The starting design is an antibody Fv directed at a tRNA-binding protein from Flavobacteriales, and the modelling finds no reliable way to seat it on that target. All structures and binding effects here are predictions from scoring modelled interfaces, and none is measured.

Target sequence: MLDNSLLNELDIRIGTIISVNKFPEARNPSYKLKINFGKYGILKSSAQITKLYKLENLINKQIIAVINIGSRKIANYNSECLILGAVDKESVFLLKPQEKALNGERVF

Starting design: VH: QVQLQQPGSELVRPGASVKLSCKASGYPFTHYNTHWVKQRPGQGLEWIGNIDRDNGKANYNEKFKRKATLTVDTSSNTAYMELSSLTSEDSAVYFCTVFLARYWGQGTSVTVSS VL: DVVMTQTPLSLPVSLGDQASISCRSSQSLVFLEGLNFLHWYLQKPGQSPKLLIYKASDRASGVPDRFSGSGSGTDFTLKISRVEAEDLGVYFCSQVVSLPYTFGGGTKLEIK

In silico complex, binder last:
């Protein structure tokens, strides 16, 4: 690792999942998400989190995401942020604040 | 979509100081640190420093630590760079850039007249 | 500091030729999920650098598809499949992984 200067340039925020839909067009099993980041807006994302998380149990859950690295088109969906998670082989474990935080709070 | 406005030129005397502005629009200013880059005629690009969008802490290239001072005014979405004790070697175009150097201002041409 | 070595320094071409420019970094530019924070710019006289390629291979908005970027880690290439007159100028690569940001020395794409 060169140093942590790039980490400081990333805009990492707390958001709340407000919409989850199936994403059958994706090559890997995924959900399509909309996430409320407060004053920073509602951003779309796709995430390969179907193994551990049922769709209905994700609404209103907090997550951590990078929101300033640009959009990425996945199939027909424009993913606007990168949801952070721990990866253990085929499983993705979502990260959240230990205590409920305001949408849009900076993580650094 | 992101716009960075810089004045086109500044004519200054040797020994004086100049304060250059970089006004942002089309993005939330608090999303990105502002970076400054120097280019002398016929030469490459040199990174001067950056300033944290929230706390105003700056990092400087060692070459410019005694030359440049970076500040931000979040209420006006404007970043500033002050250059002090100007010499002919400071005559250059100075760019601001944000979003991991994806968006650049048009640059301010600083001319230090002897 | 991350040293960016760009070759060639001058690249004479005829219009319609393919052009290839190399950029090497002294350290890996990979960060987060395999992202390579290496950008390519074209700069014409009196203008700011214009982004062509970001993250090694993604074309910026409005950039023709004759421009392509490739590579990862420490070795990167910009290719222009059919050089046009509007492509002439100086090309720079840049790393934005660590501070200070550093730039290649430039490649002048010129007729001959």
């Amino acid at each position: 690792m060169l140093d942590n200067s790039l980490l400081n340039e990333l805009d990492i925020r707390i958001g709340t999942i407000i919409s989850v839909n199936k994403f059958p067009e994706a090559r890997n099993p995924s959900y399509k998400l909309k996430i409320n980041f407060g004053k920073y807006g509602i951003l779309k994302s796709s995430a390969q989190i179907t193994k551990l998380y049922k769709l209905e149990n994700l609404i209103n859950k907090q997550i951590i995401a990078v929101i300033n690295i640009g959009s990425r088109k996945i199939a027909n969906y424009n993913s606007e942020c990168l949801i952070l998670g721990a990866v253990d082989k085929e499983s993705v474990f979502l990260l959240k604040p230990q205590e409920k935080a305001l949408n849009g709070e900076r993580v650094f | 979509q992101v716009q960075l406005q810089q004045p086109g030129s500044e004519l200054v005397r040797p020994g004086a100081s100049v304060k250059l502005s970089c006004k942002a629009s089309g993005y939330p200013f608090t999303h990105y640190n502002t970076h400054w880059v120097k280019q002398r005629p016929g030469q490459g690009l040199e990174w001067i420093g950056n300033i944290d969008r929230d706390n105003g802490k700056a990092n400087y290239n060692e070459k410019f630590k005694r030359k440049a001072t970076l500040t931000v005014d979040t209420s006006s979405n404007t970043a500033y760079m002050e250059l002090s004790s100007l010499t002919s070697e400071d005559s250059a175009v100075y760019f601001c850039t944000v979003f991991l150097a994806r968006y650049w201002g048009q640059g301010t041409s600083v001319t230090v007249s002897s | 500091d991350v040293v960016m070595t760009q070759t060639p320094l001058s690249l004479p071409v005829s219009l319609g030729d393919q052009a290839s420019i190399s950029c090497r970094s002294s350290q890996s530019l990979v960060f987060l999920e395999g992202l390579n924070f290496l950008h390519w710019y074209l700069q014409k006289p009196g203008q700011s650098p214009k982004l062509l390629i970001y993250k090694a291979s993604d074309r910026a908005s409005g950039v023709p598809d004759r421009f392509s970027g490739s590579g990862s880690g420490t070795d990167f290439t910009l290719k222009i499949s059919r050089v046009e007159a509007e492509d002439l100028g100086v090309y720079f690569c840049s790393q934005v992984v660590s501070l200070p940001y550093t730039f290649g020395g430039g490649t002048k794409l010129e007729i001959k």

HC and LC mark the binder's heavy and light chains, each numbered sequentially rather than by an antibody scheme. Each trial alters the baseline, the best design so far.

Trial 1 swaps LC Y101→N in CDR-L3, and the prediction is about level with the start. An aromatic ring gives way to a small amide, but neither version settles on the target, so there are no contacts to compare. The baseline stays.

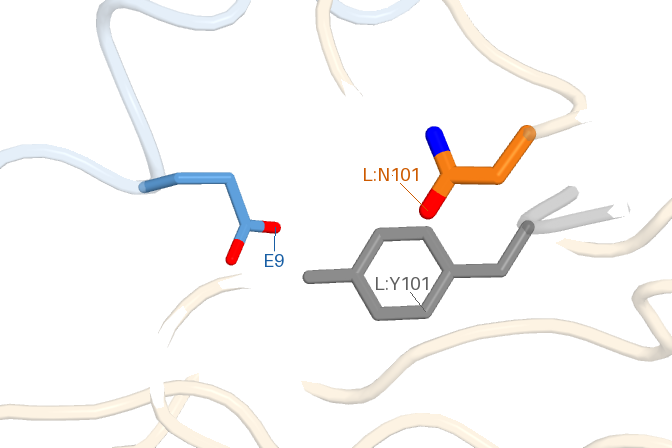
LC Y101→N near target E9, with the old side chain in gray, the new one in orange and target residues in blue. Dashes in these pictures mark polar contacts in a single prediction; a bond that most other predictions lack is treated as absent in the text.

Trial 2, HC L100→K in CDR-H3, comes out behind in the prediction. It puts a positive charge where a hydrophobic side chain was, but with the placement still uncertain, no contact explains the drop. Leucine remains.

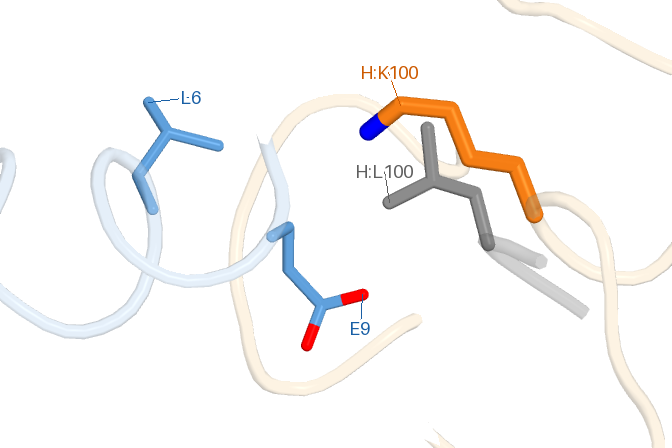
HC L100→K, shown with target L6 and E9.

Trial 3 pairs HC R53→Y in CDR-H2 with LC L35→G in CDR-L1, and the result is inferior by the score. One swap removes a charge and the other a whole side chain. There is still no dependable pose, the effects cannot be separated, and both are dropped.

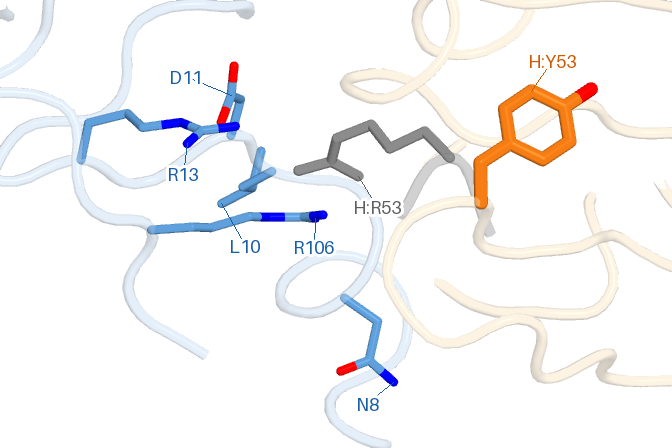
HC R53→Y, shown with target N8, L10, D11, R13 and R106.

Trial 4 makes LC L32→I in CDR-L1 and LC L99→T in CDR-L3, with little change in the prediction. Both bring in β-branched side chains, the second more polar than before. The Fv remains unsettled, and neither swap is kept.

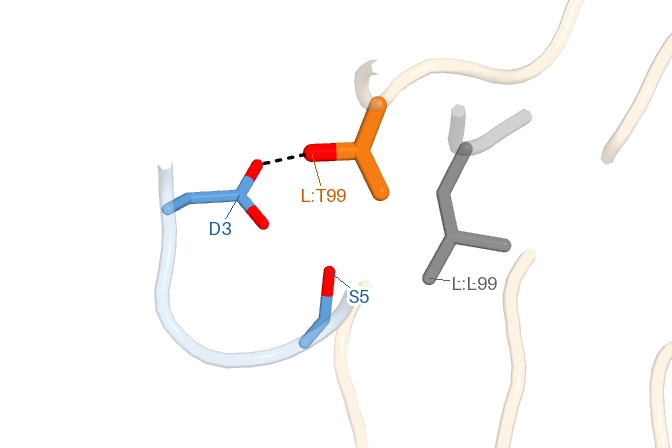
LC L99→T beside target D3 and S5.

Trial 5, LC Y54→H in the framework just before CDR-L2, comes out far ahead in the prediction. The Fv now has a defined pose, with the histidine lying against target loop residues G70 and S71 and hydrogen bonding to the S71 backbone. A compact polar ring plausibly suits this exposed backbone, though there are no trustworthy tyrosine contacts from the start to compare. This design becomes the baseline.

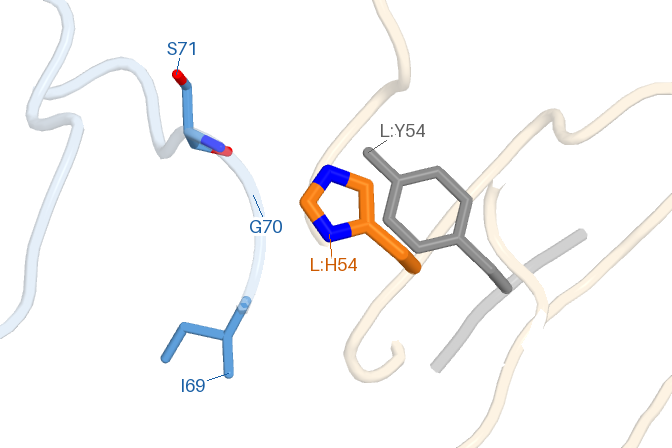
LC Y54→H with target I69, G70 and S71.

Trial 6 combines HC D52→E in CDR-H2 with LC D58→F in CDR-L2, and is expected to be a much weaker binder. HC D52 hydrogen bonds to target N8, whereas the longer glutamate only rests against it. LC D58 forms a salt bridge with target R72, whereas phenylalanine keeps the contact without the charge pairing. LC L32 and E33 gain contact with target L82, which evidently does not compensate. Either lost polar interaction could be responsible, and both aspartates stay.

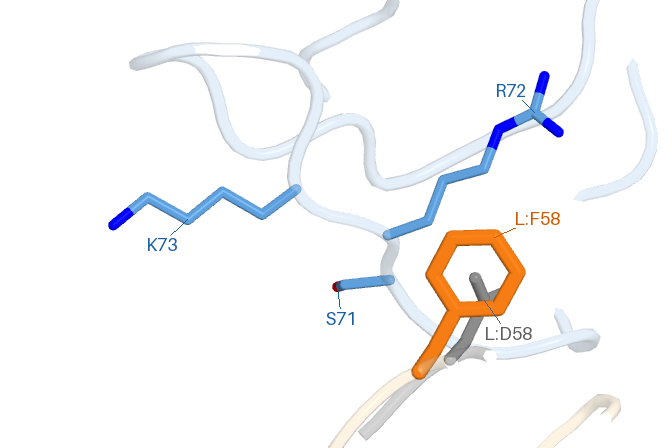
LC D58→F with target S71, R72 and K73.

Trial 7 makes LC E33→R in CDR-L1 and LC V97→L in CDR-L3, and is superior by the score. LC position 33 goes from grazing target L82 and I83 to grazing V87, and position 97 from brushing target S5 and L6 to brushing L6 alone. Elsewhere, the HC H31 backbone gains a hydrogen bond to target R106, while HC D54 loses its salt bridge to that arginine. HC L100 and LC L32 also lose contact with target L6 and L10, respectively. These mixed shifts do not explain the gain, but both swaps enter the baseline.

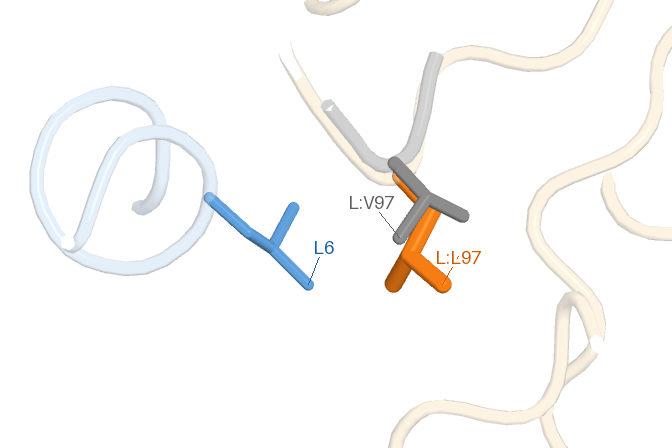
LC V97→L next to target L6.

Trial 8, LC R33→K together with LC S57→E in CDR-L2, is expected to be a stronger binder. The lysine has no lasting contact with the target. The serine only skims target R72, but glutamate lies along it and forms a salt bridge, placing a second acid beside LC D58. LC L35 also gains contact with target L82, and LC F37 with target L10. The new charge pair is the likeliest cause, although it is not tested alone. Both swaps are carried forward.

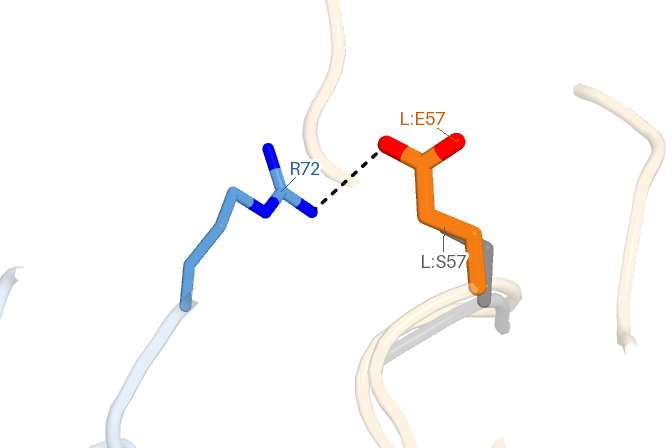
LC S57→E next to target R72.

Trial 9 swaps HC R102→M in CDR-H3 and falls behind in the prediction. Both side chains lie against target I69 and G70, but only arginine hydrogen bonds to the backbone of target N68. Nearby, HC H31 loses its hydrogen bonds to target R13 and R106, and HC Y32 loses its bond to target D11. The guanidinium group seems to anchor this part of the interface in a way that a nonpolar chain of similar shape cannot. Arginine is retained.

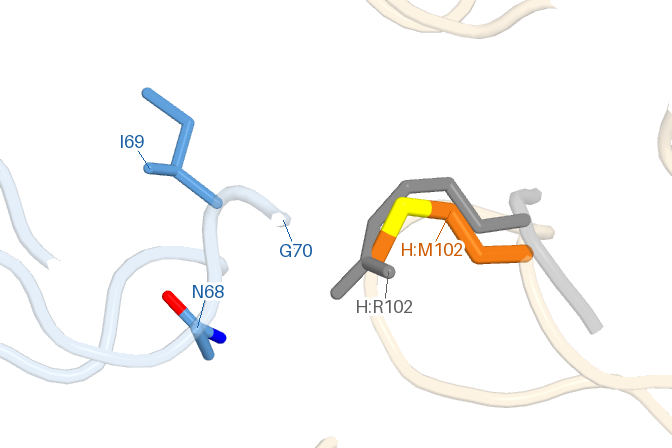
HC R102→M with target N68, I69 and G70.

Trial 10 joins HC R102→M to LC K33→R, and is inferior by the score. The bond to the target N68 backbone again disappears, while LC R33 makes one to the backbone of target I83. HC L100 gains contact with target I69 and LC L32 with L82, but LC F31 and F37 leave target L10, and LC L35 leaves L82. Methionine alone already carries a penalty, and the added swap does not rescue it. The baseline holds.

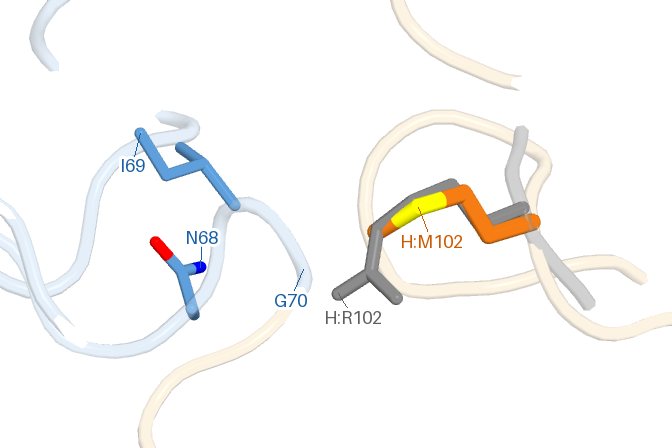
HC R102→M as modelled in trial 10, beside target N68, I69 and G70.

Trial 11 makes HC F99→N in CDR-H3 and LC K33→R, and roughly ties the baseline in the prediction. HC position 99 hardly reaches target N68 with either side chain. LC R33 rests on target L82 and bonds to the I83 backbone. HC H31 gives up target R13 and Y40, bonds to N8 and D11, and holds R106 through its side chain instead of its backbone. The rearrangement brings no net benefit, and neither swap is adopted.

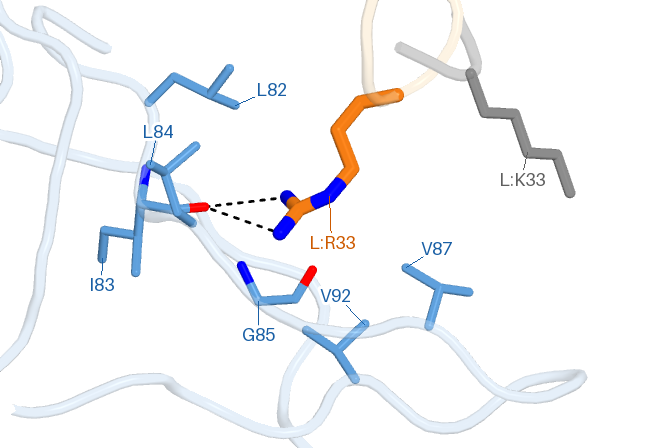
LC K33→R with target L82, I83 and V87 among the residues drawn.

Trial 12, LC H54→Y, restores the starting residue and is expected to be a weaker binder. In this baseline the histidine contacts only target G70, whereas tyrosine contacts G70 and S71 and bonds to the S71 backbone. The contacts therefore do not explain the preference, and that bond is unlikely to be the whole reason for the gain in trial 5. Histidine, favored in both directions, stays.

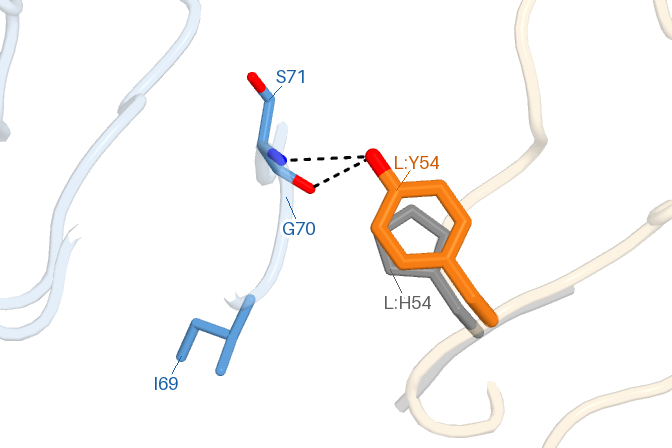
LC H54→Y with target I69, G70 and S71.

Trial 13 couples LC K33→R with LC Y101→W and comes out behind in the prediction. The arginine again bonds to the target I83 backbone, and tryptophan, like tyrosine, only brushes target E9. HC R53 gains a bond to the target L10 backbone and HC D54 a salt bridge to R106, while HC H31 loses its backbone bond to R106 and LC L35 its contact with L82. The bulkier ring may shift its neighbors, but the cause is not isolated. Both swaps are discarded.

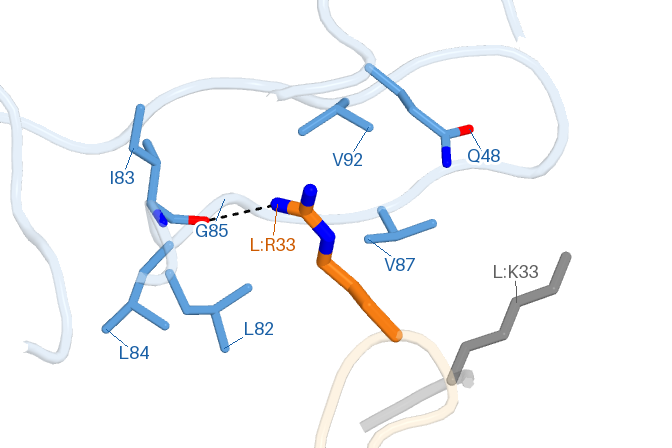
LC K33→R with target Q48, L82, I83 and nearby residues.

Trial 14, HC R102→M with LC Y101→W, is inferior by the score. Methionine again lacks the bond to target N68, and tryptophan stays marginal at E9. HC R53, D54 and H31 change bonds as in trial 13, and HC R53 also comes close to the like-charged target R13. LC K55 loses its bond to the target G70 backbone. The outcome fits the known cost of methionine, so the share due to tryptophan is unclear. Neither is kept.

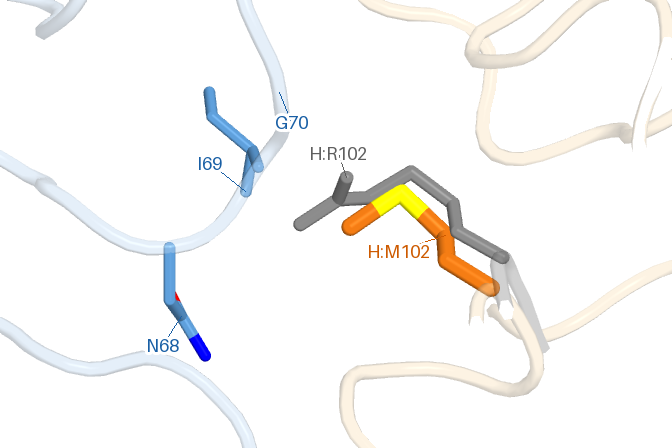
HC R102→M as modelled in trial 14, beside target N68, I69 and G70.

Trial 15 makes LC G34→N in CDR-L1 and LC S98→D in CDR-L3, leaving the prediction essentially unchanged. The glycine backbone hydrogen bonds to target R72, which asparagine merely grazes. The serine lightly touches target D3 and S5, while aspartate keeps no regular contact. LC L35 and F37 also lose target L82 and L10. The contacts do not explain why these losses cost so little, and the baseline stands.

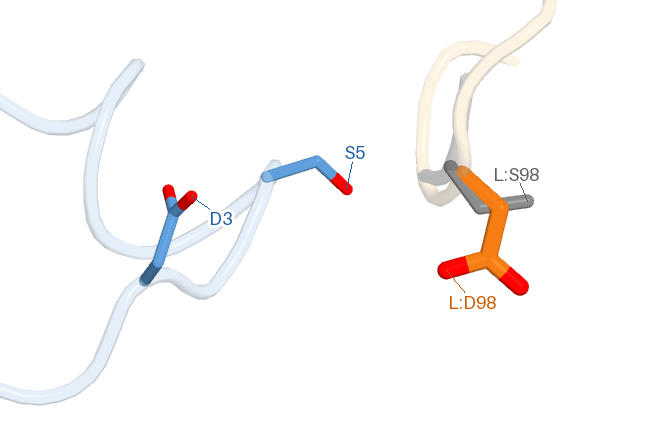
LC S98→D near target D3 and S5.

The best design overall is that of trial 8, carrying LC Y54→H, E33→K, S57→E and V97→L. It has a confidently modelled interface and comes out far ahead of the start in the prediction.

Final design: VH: QVQLQQPGSELVRPGASVKLSCKASGYPFTHYNTHWVKQRPGQGLEWIGNIDRDNGKANYNEKFKRKATLTVDTSSNTAYMELSSLTSEDSAVYFCTVFLARYWGQGTSVTVSS VL: DVVMTQTPLSLPVSLGDQASISCRSSQSLVFLKGLNFLHWYLQKPGQSPKLLIHKAEDRASGVPDRFSGSGSGTDFTLKISRVEAEDLGVYFCSQVLSLPYTFGGGTKLEIK

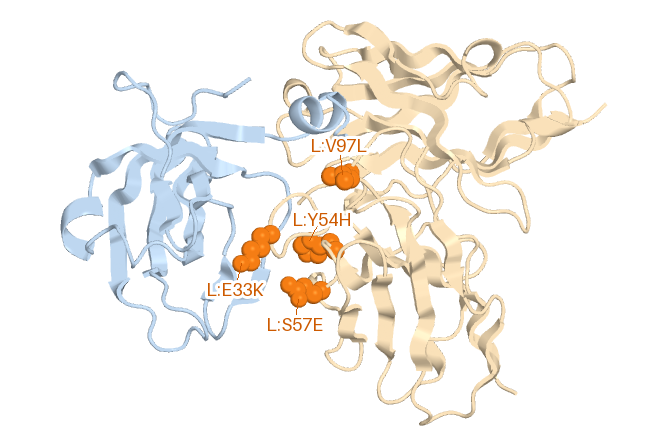
The whole final complex, with the target in pale blue, the binder in pale orange and side chains that differ from the start as orange spheres.

Against this target, the predictions favor polar partners around a hydrophobic patch. Target R72 suits acids at LC E57 and D58. The target loop from N68 to G70 offers backbone to the hydrogen-bond donors HC R102 and LC K55, and histidine is preferred to tyrosine beside it at LC position 54. Target helix residues N8 and E9 take short polar side chains, with HC N33, D52 and D54 bonding to N8, and HC N33, H35 and N50 to E9. HC H31 and Y32 add bonds to target R13, R106 and D11. Hydrophobic LC F31, L35, F37 and L97 together cover target L6, L10, I69 and L82. Many of these roles rest on the modelled pose only, with the best single-swap evidence at LC H54 and HC R102.

The predictions argue against methionine at HC position 102, tyrosine at LC position 54, and lengthening HC D52 while removing the charge of LC D58. Tryptophan at LC position 101 and a return to arginine at LC position 33 show no benefit in the combinations tried, so an added hydrogen bond does not by itself mean a better predicted binder.